# Tuning a nanobody against a metal-sensitive transcriptional regulator

The target is a metal-sensitive transcriptional regulator, or possibly one domain of it. Its binding site is a helical surface rich in lysine and arginine, interspersed with histidine, isoleucine and small residues.

Target sequence: MIADIRKRALHRTRILSGQLRGLEKMIENEDYCIDIITQSLAIQKSLGSLNKLLVENHLKTHVSEMFEEGGEQRDTAILELLKIYELSNNRG

Starting nanobody: EVKLVESGGGLVQPGGSLRLSCAASGSTFSLLLMGWYRQTPGKQRDLVADITREGVTHYGDSVKGRFTISRDNTKNTVYLQMNSLKPEDTAVYYCYGVDADDVEYWGQGTQVTVSS

The predicted pose of the binder on its target:
């Protein structure tokens, strides 16, 4: 993994830990339901940002090598990218 | 226009204490993570500690039990209490923050020197 992306990904996971703790407290305090849902949606967006970093790393490392090798490696890279696109569209 | 300004660095004897402060200035924004990295000449920056808005902390192995991170969300300020300082803690300490859009902000650094 590229060192800068690894650092940023770790920062993002720490943010997620804090956001989950915040969500837990809101539920324990019986905060207004829409505020709890809004926090849950913010966590979902933070996971999306993490996924984007991981895709960026994959593109800059393995996909570049797989395209240079050609053949089955290139086909595998294309299928992996299509799978990521499909998974990101299942929830919104 | 967001700026991080560190203060509190300096020279201290081994076994001594220092308290670093870092304030975010600029328009109203929320830094979801704030903390400190440190760097000695010729080496990469190492994580010292960070803390989320909700108070979740993380420490580097070499500072656990000696350093305490805290933050005041109303002032957008993070603090690092450094106790039992060793010569190995000598470094430039950089404040950092991360906002909701994954933008990273870094201070200019403050020198901490632990020497007799």
């Amino acid at each position: 993994m590229i060192a800068d992306i690894r650092k940023r990904a770790l920062h993002r996971t720490r943010i997620l830990s804090g956001q989950l703790r915040g969500l837990e407290k809101m539920i324990e305090n019986e905060d207004y339901c829409i505020d709890i849902i809004t926090q849950s949606l913010a966590i979902q967006k933070s996971l999306g940002s993490l996924n984007k970093l991981l895709v960026e790393n994959h593109l800059k490392t393995h996909v570049s090598e797989m395209f240079e090798e050609g053949g089955e490696q290139r086909d595998t890279a294309i299928l992996e990218l299509l799978k990521i696109y499909e998974l990101s569209n299942n929830r919104g | 226009e967001v700026k991080l300004v560190e203060s509190g660095g300096g020279l201290v004897q081994p076994g001594g204490s220092l308290r670093l402060s870092c304030a975010a200035s600029g328009s109203t924004f929320s830094l979801l993570l704030m903390g400190w990295y440190r760097q000695t000449p010729g080496k990469q920056r190492d994580l010292v500690a960070d803390i989320t808005r909700e108070g979740v902390t993380h420490y580097g192995d070499s500072v656990k039990g000696r350093f305490t991170i805290s933050r005041d969300n109303t002032k957008n300020t993070v603090y690092l209490q450094m106790n039992s300082l060793k010569p190995e803690d000598t470094a430039v300490y950089y404040c950092y923050g991360v906002d909701a859009d994954d933008v990273e902000y870094w201070g200019q650094g403050t020198q901490v020197t632990v020497s007799s």

Residues are numbered sequentially along each chain, not by an antibody scheme. No binding was measured; all structures and effects here come from a prediction model. Each design is built from, and compared with, the best one so far, called the parent sequence. Mutations are always in the binder.

## The surface around target His11 and Arg14

The first mutation is Glu104Lys, in CDR3. The glutamate forms a salt bridge with target Lys7 and a hydrogen bond to His11, but also lies near the like charge of Asp4. The predicted consequence is greatly weakened binding. The model cannot place the variant reliably. Lysine probably meets repulsion from Lys7 and Arg8 that outweighs any attraction to Asp4.

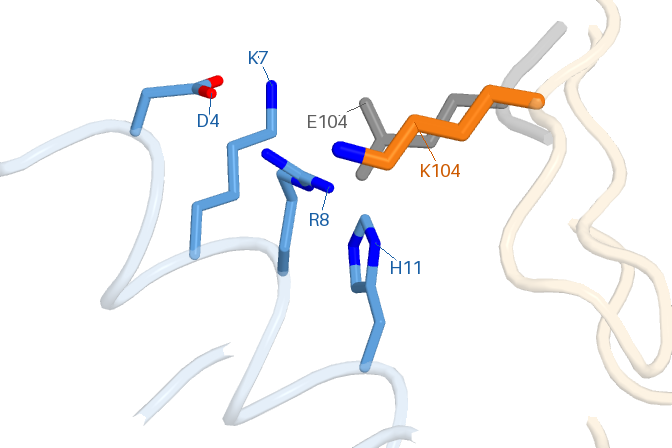
Glu104Lys near target Asp4, Lys7, Arg8 and His11, with the old side chain gray, the new one orange and target residues blue. Only one of the repeated predictions is pictured each time, with dashes for its possible hydrogen bonds; the text counts only contacts that most of the models share.

Binder Tyr96 rests against target His11. What is modeled next is Tyr96Phe, and it appears to enhance binding. The ring stays against His11, while binder Asp102 gains close contact with target Arg12, and framework Trp106 with Lys7. Shedding the hydroxyl may let the surrounding surface settle closer. This design becomes the parent sequence.

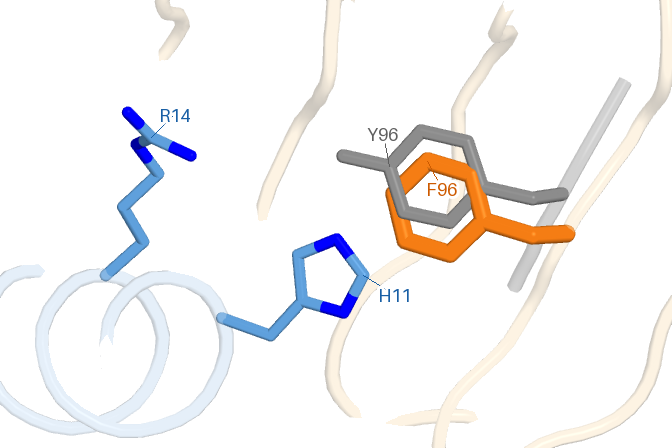
Tyr96Phe beside target His11 and Arg14.

The next design combines Glu54Gly, Asp101Tyr and Glu104Arg. In the parent, Glu54 lies against target Gly18, Asp101 grazes Lys45, and Glu104 contacts Arg8 and hydrogen-bonds to His11. The trio yields a binder predicted to grip far less firmly, with no dependable arrangement on the target. No single mutation can be blamed, but removing three acids and adding a base seems a poor match for a positive surface.

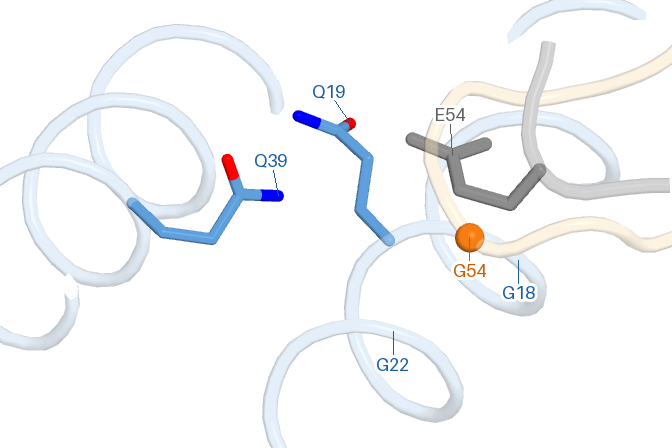
Glu54Gly near target Gly18, Gln19, Gly22 and Gln39.

Asp50, in CDR2, forms a salt bridge with target Arg14. The Asp50Asn substitution reduces predicted affinity. Asparagine only brushes Arg14. Binder Tyr37 and Trp106 also lose their contact with target Lys7, and Glu104 loses its hydrogen bond to His11. Since asparagine is nearly the same shape as aspartate, the missing charge is the likely cause.

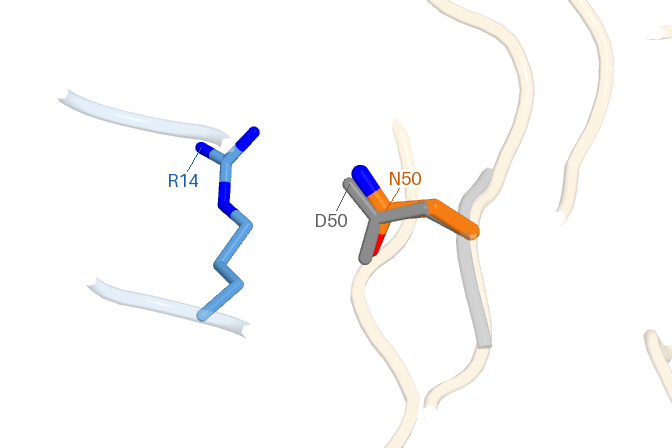
Asp50Asn beside target Arg14.

## CDR2 and the center of the site

Val56Glu, His58Tyr and Ala100Asp come together. Val56 leans on target Gly18 and Arg21, His58 lies against Arg14 and hydrogen-bonds to it, and Ala100 has no lasting contact. For this variant, computed affinity increases relative to the parent.

Glu56 sits against target Ser17 and Gly18, hydrogen-bonding to the serine and to the glycine backbone. Tyr58 still lies along Arg14, without the hydrogen bond, and Asp100 forms a salt bridge with Lys45. Binder Glu54 also gains contact with Gln19 and a hydrogen bond to Gln39. The added acids plausibly suit the basic site, though this design cannot apportion the credit. All three mutations enter the parent sequence.

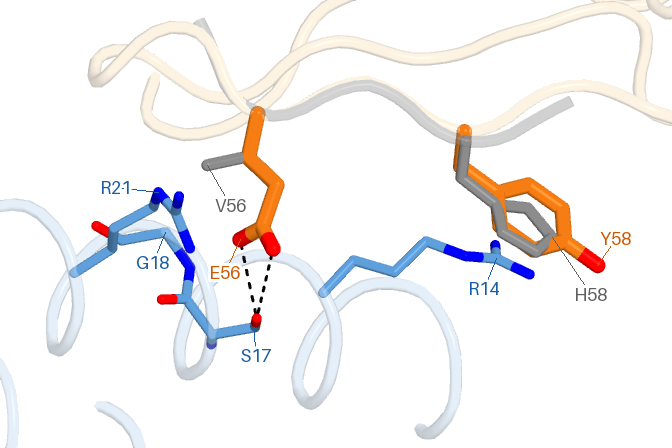
Val56Glu and His58Tyr near target Arg14, Ser17, Gly18 and Arg21.

Phe96Gln replaces the ring that meets target His11. The modeled consequence is sharply weakened binding. No credible complex emerges. Both tyrosine and phenylalanine hold this contact, which suggests that His11 needs a flat aromatic partner that a flexible amide cannot imitate.

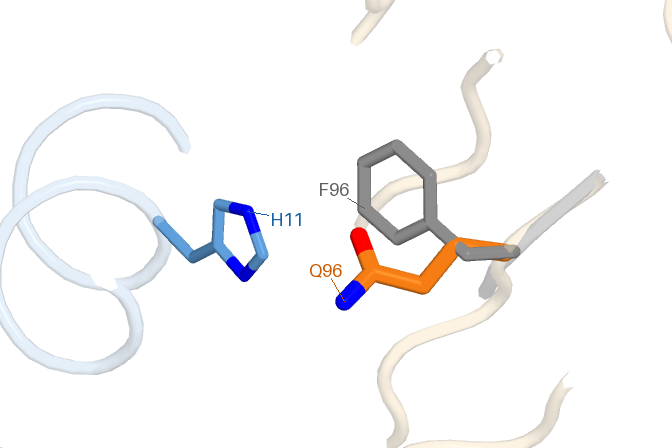
Phe96Gln beside target His11, with the variant laid onto the parent's pose.

Asp50Tyr changes the salt-bridge partner of target Arg14. In the model, it appears to impair binding severely. The variant's position on the target is left uncertain. Tyrosine removes the charge, as asparagine does, and probably adds more bulk than the space allows.

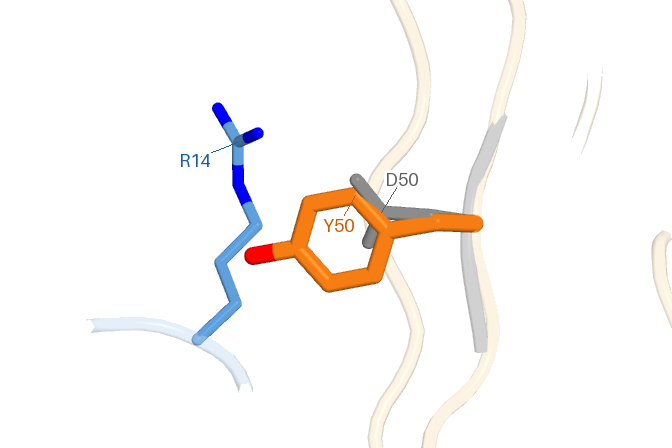
Asp50Tyr beside target Arg14, with the variant laid onto the parent's pose.

## The CDR3 tip and CDR1

Binder Asp102 forms salt bridges with target Arg8 and Arg12. Asp102Tyr yields a binder expected to grip more firmly than the parent. The tyrosine nestles among Arg12, Lys45, Ser46 and Ser49, hydrogen-bonding to both the side chain and backbone of Ser46.

The neighbors adjust. Binder Leu33 now reaches target Arg14, and Asp100 trades its salt bridge with Lys45 for a hydrogen bond from its own backbone. Val98 loses contact with His11, and Asp99 loses a backbone hydrogen bond to Arg12. A ring that spans two helices and anchors its polar tip is apparently worth more than the lost interactions, even on a basic surface. Tyr102 is carried forward.

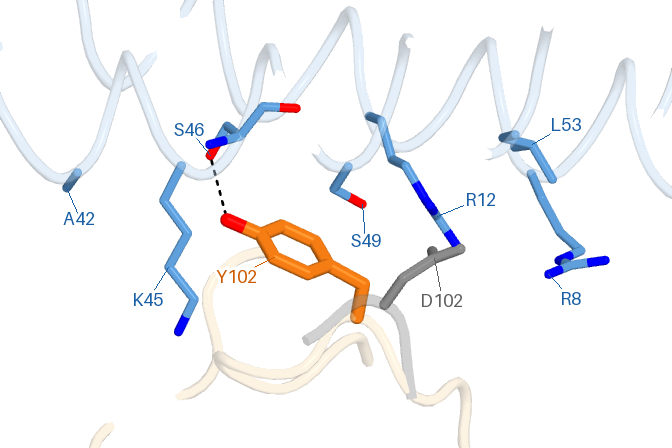
Asp102Tyr among target Arg8, Arg12, Lys45, Ser46 and Ser49.

In CDR1, Leu32 makes a hydrophobic contact with target Ile15. The Leu32Thr substitution greatly reduces predicted affinity. Threonine leaves Ile15 and only skims Gln19. Binder Leu33 loses contact with Arg14, Glu54 loses contact with Gln19, and Glu56 loses its hydrogen bond to Ser17. The shorter, more polar side chain probably fails to cover Ile15, loosening the adjacent loop as well.

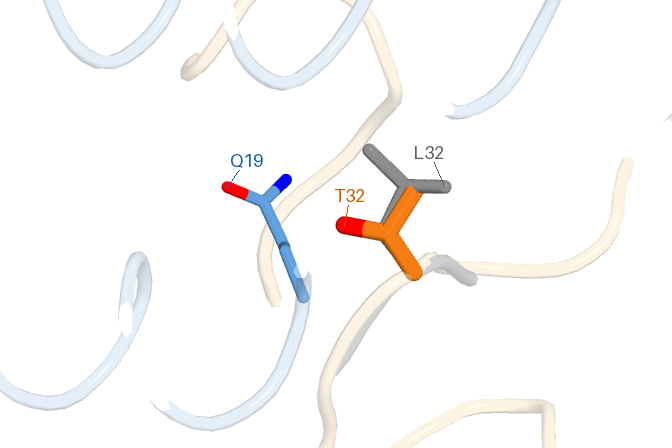
Leu32Thr near target Gln19, with the old binder laid onto the new pose.

## CDR2 along target Arg14 to Gly18

Tyr58Glu replaces a ring lying along target Arg14. This variant's computed affinity roughly matches the parent's. Glutamate keeps the contact and adds a salt bridge to Arg14. The charge pair may simply compensate for the lost ring surface, especially as binder Asp50 already pairs with that arginine. The parent keeps Tyr58.

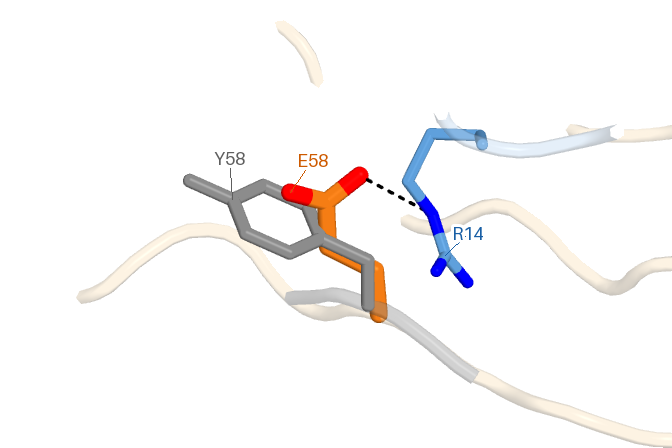
Tyr58Glu beside target Arg14.

Asp50Trp alters a residue that both presses against target Arg14 and pairs with its charge. The predicted consequence is much weaker binding. The model finds no trustworthy fit. All three replacements tried here remove the charge, and the two bulky ones fare worst, suggesting a confined space suited to a small acid.

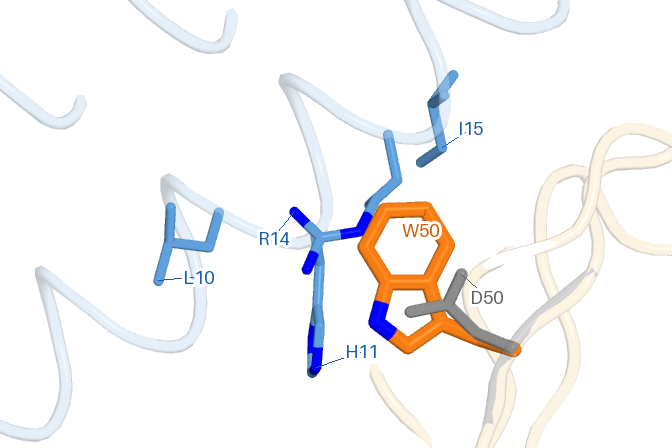
Asp50Trp near target Leu10, His11, Arg14 and Ile15, with the variant laid onto the parent's pose.

Glu56Val restores the starting residue where glutamate touches and hydrogen-bonds to target Ser17 and Gly18. When modeled, it appears to impair binding heavily, and no convincing complex forms. This isolates one of the three mutations adopted together and suggests that the current parent relies on Glu56's polar contacts. Valine does sit against the target in the earlier parents, so the size of the penalty probably depends on the other changes.

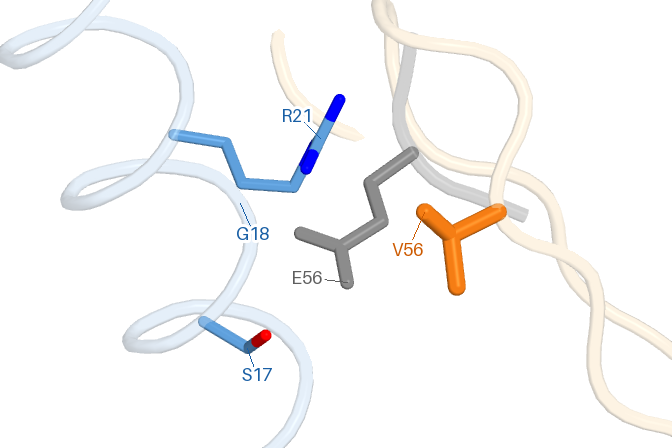
Glu56Val near target Ser17, Gly18 and Arg21.

## Both flanks of the interface

Binder Tyr102 lies among target Arg12, Lys45, Ser46 and Ser49, hydrogen-bonded to Ser46. Tyr102Ile yields a binder predicted to hold the target far less firmly. Isoleucine touches only Arg12 and Ser49. Farther away, binder Leu33 loses contact with Arg14, and Glu54 loses its hydrogen bond to Gln39. Hydrophobicity alone seems insufficient without tyrosine's reach and hydroxyl.

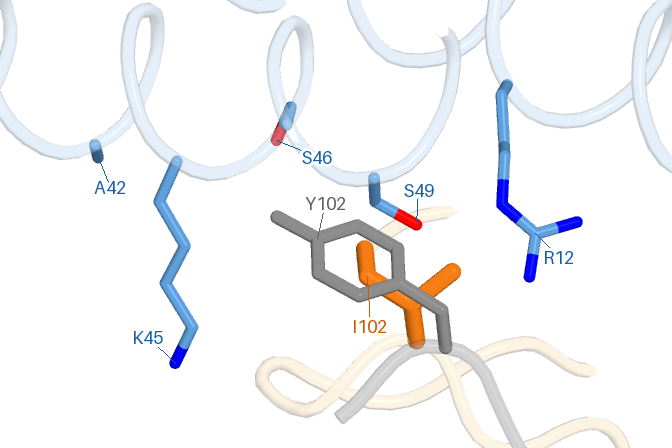
Tyr102Ile among target Arg12, Ala42, Lys45, Ser46 and Ser49.

Thr52, in CDR2, sits against target Gly18. The Thr52Gln substitution lowers modeled affinity. Glutamine retains that contact, reaches Arg14 and hydrogen-bonds to its backbone. However, binder Glu54 loses its bond to Gln39, while Glu56 loses its close fit against Ser17 and its bond to the Gly18 backbone. Glycine allows a close approach to the helix, and the longer side chain probably pushes its neighbors away.

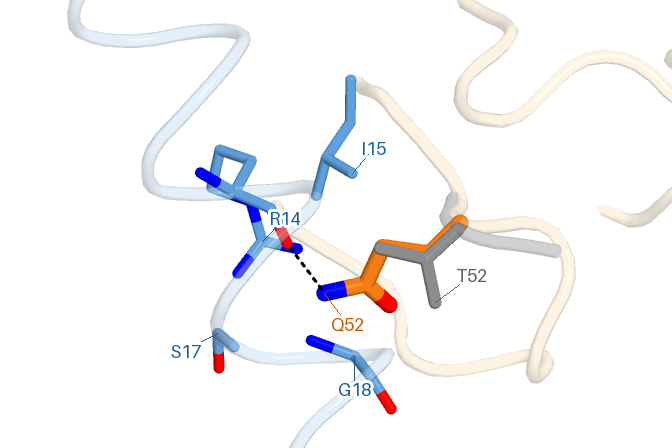
Thr52Gln near target Arg14, Ile15, Ser17 and Gly18.

Another design joins Tyr58Phe, Tyr102Arg and Glu104Asp. In the parent, Tyr58 contacts target Arg14, Tyr102 spans Arg12 to Ser46 and its neighbors, and Glu104 engages Lys7, Arg8 and His11. Predicted affinity for this variant falls far below the parent's.

Phe58 stays against Arg14. Arg102 abandons the tyrosine's contacts, makes a backbone hydrogen bond to Arg8 and lies against the like-charged Lys52. Asp104 keeps the bond to His11 but loses Lys7 and Arg8. Binder Val98 and Asp99 regain their earlier contacts, and Asp100 touches Lys45 without its hydrogen bond. Charge repulsion, the lost ring and the shorter acid could each contribute.

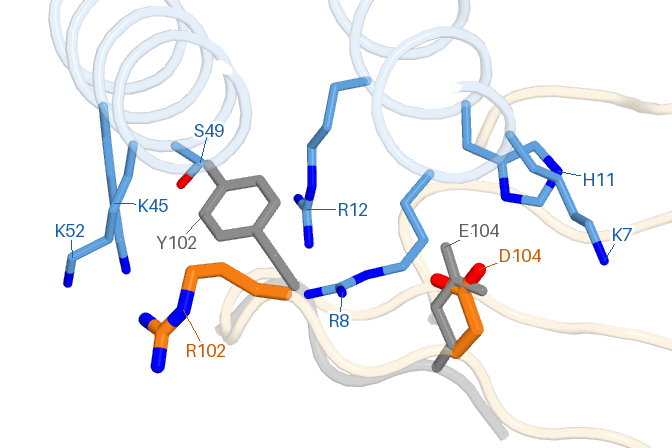
Tyr102Arg and Glu104Asp near target Lys7, Arg8, His11, Arg12, Lys45, Ser49 and Lys52.

Leu33Ala, Glu54Asp and Tyr102Asn shorten three side chains at once. Leu33 covers target His11, Arg14 and Ile15. Glu54 touches Gly18 and Gln19 and hydrogen-bonds to Gln39, while Tyr102 fills the space between Arg12 and Ser46. The computed consequence is drastically weakened binding. The model cannot settle on a complex. Trimming all three CDRs probably removes too much contact, though the individual effects cannot be separated.

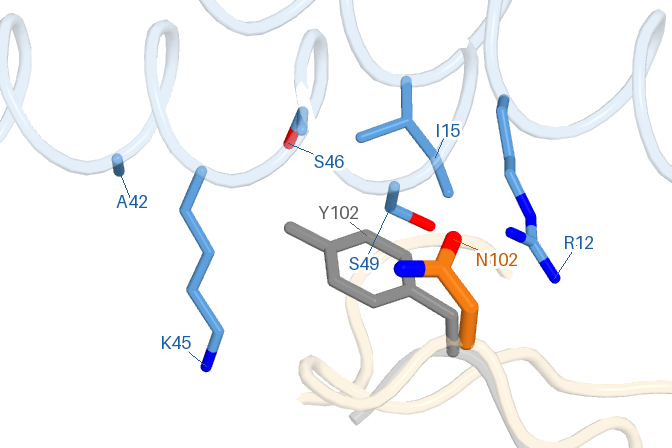
Tyr102Asn near target Arg12, Ile15, Lys45, Ser46 and Ser49, with the variant laid onto the parent's pose.

## What this target wants from a binder

The best design carries Val56Glu, His58Tyr, Tyr96Phe, Ala100Asp and Asp102Tyr. It is predicted to bind far better than the starting nanobody, and its modeled interface is moderately confident.

Final sequence: EVKLVESGGGLVQPGGSLRLSCAASGSTFSLLLMGWYRQTPGKQRDLVADITREGETYYGDSVKGRFTISRDNTKNTVYLQMNSLKPEDTAVYYCFGVDDDYVEYWGQGTQVTVSS

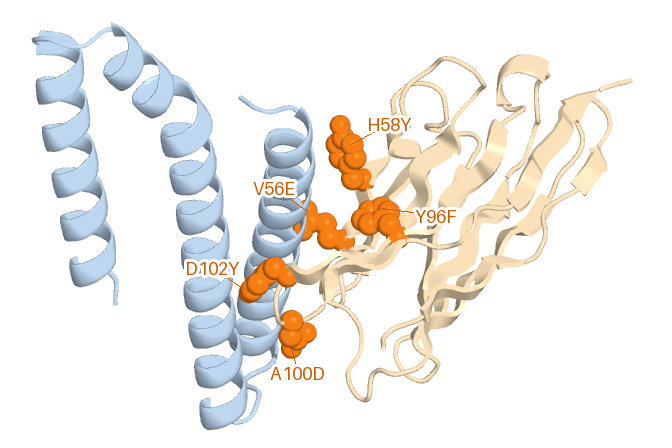
The final complex, with the target pale blue, the binder pale orange and the side chains that differ from the start as orange spheres.

The predictions favor acids at specific binder positions: a compact Asp50 against target Arg14, Glu104 by Lys7 and His11, and Glu56 hydrogen-bonded to Ser17 and the Gly18 backbone. They also favor leucine at binder position 32 over Ile15, phenylalanine at 96 against His11, and tyrosine at 102 reaching from Arg12 to Ser46. Position 52 does better with threonine than with the longer glutamine, while 58 accepts tyrosine or glutamate about equally. Binder Leu33, Glu54 and Asp100 contact the target too, but are never tested alone.

The models argue against a positive charge at 104, loss of charge or added bulk at 50, and giving up the rings at 96 and 102. A new hydrogen bond or salt bridge is no guarantee of a predicted gain, so each should be weighed against what the residue and its neighbors lose.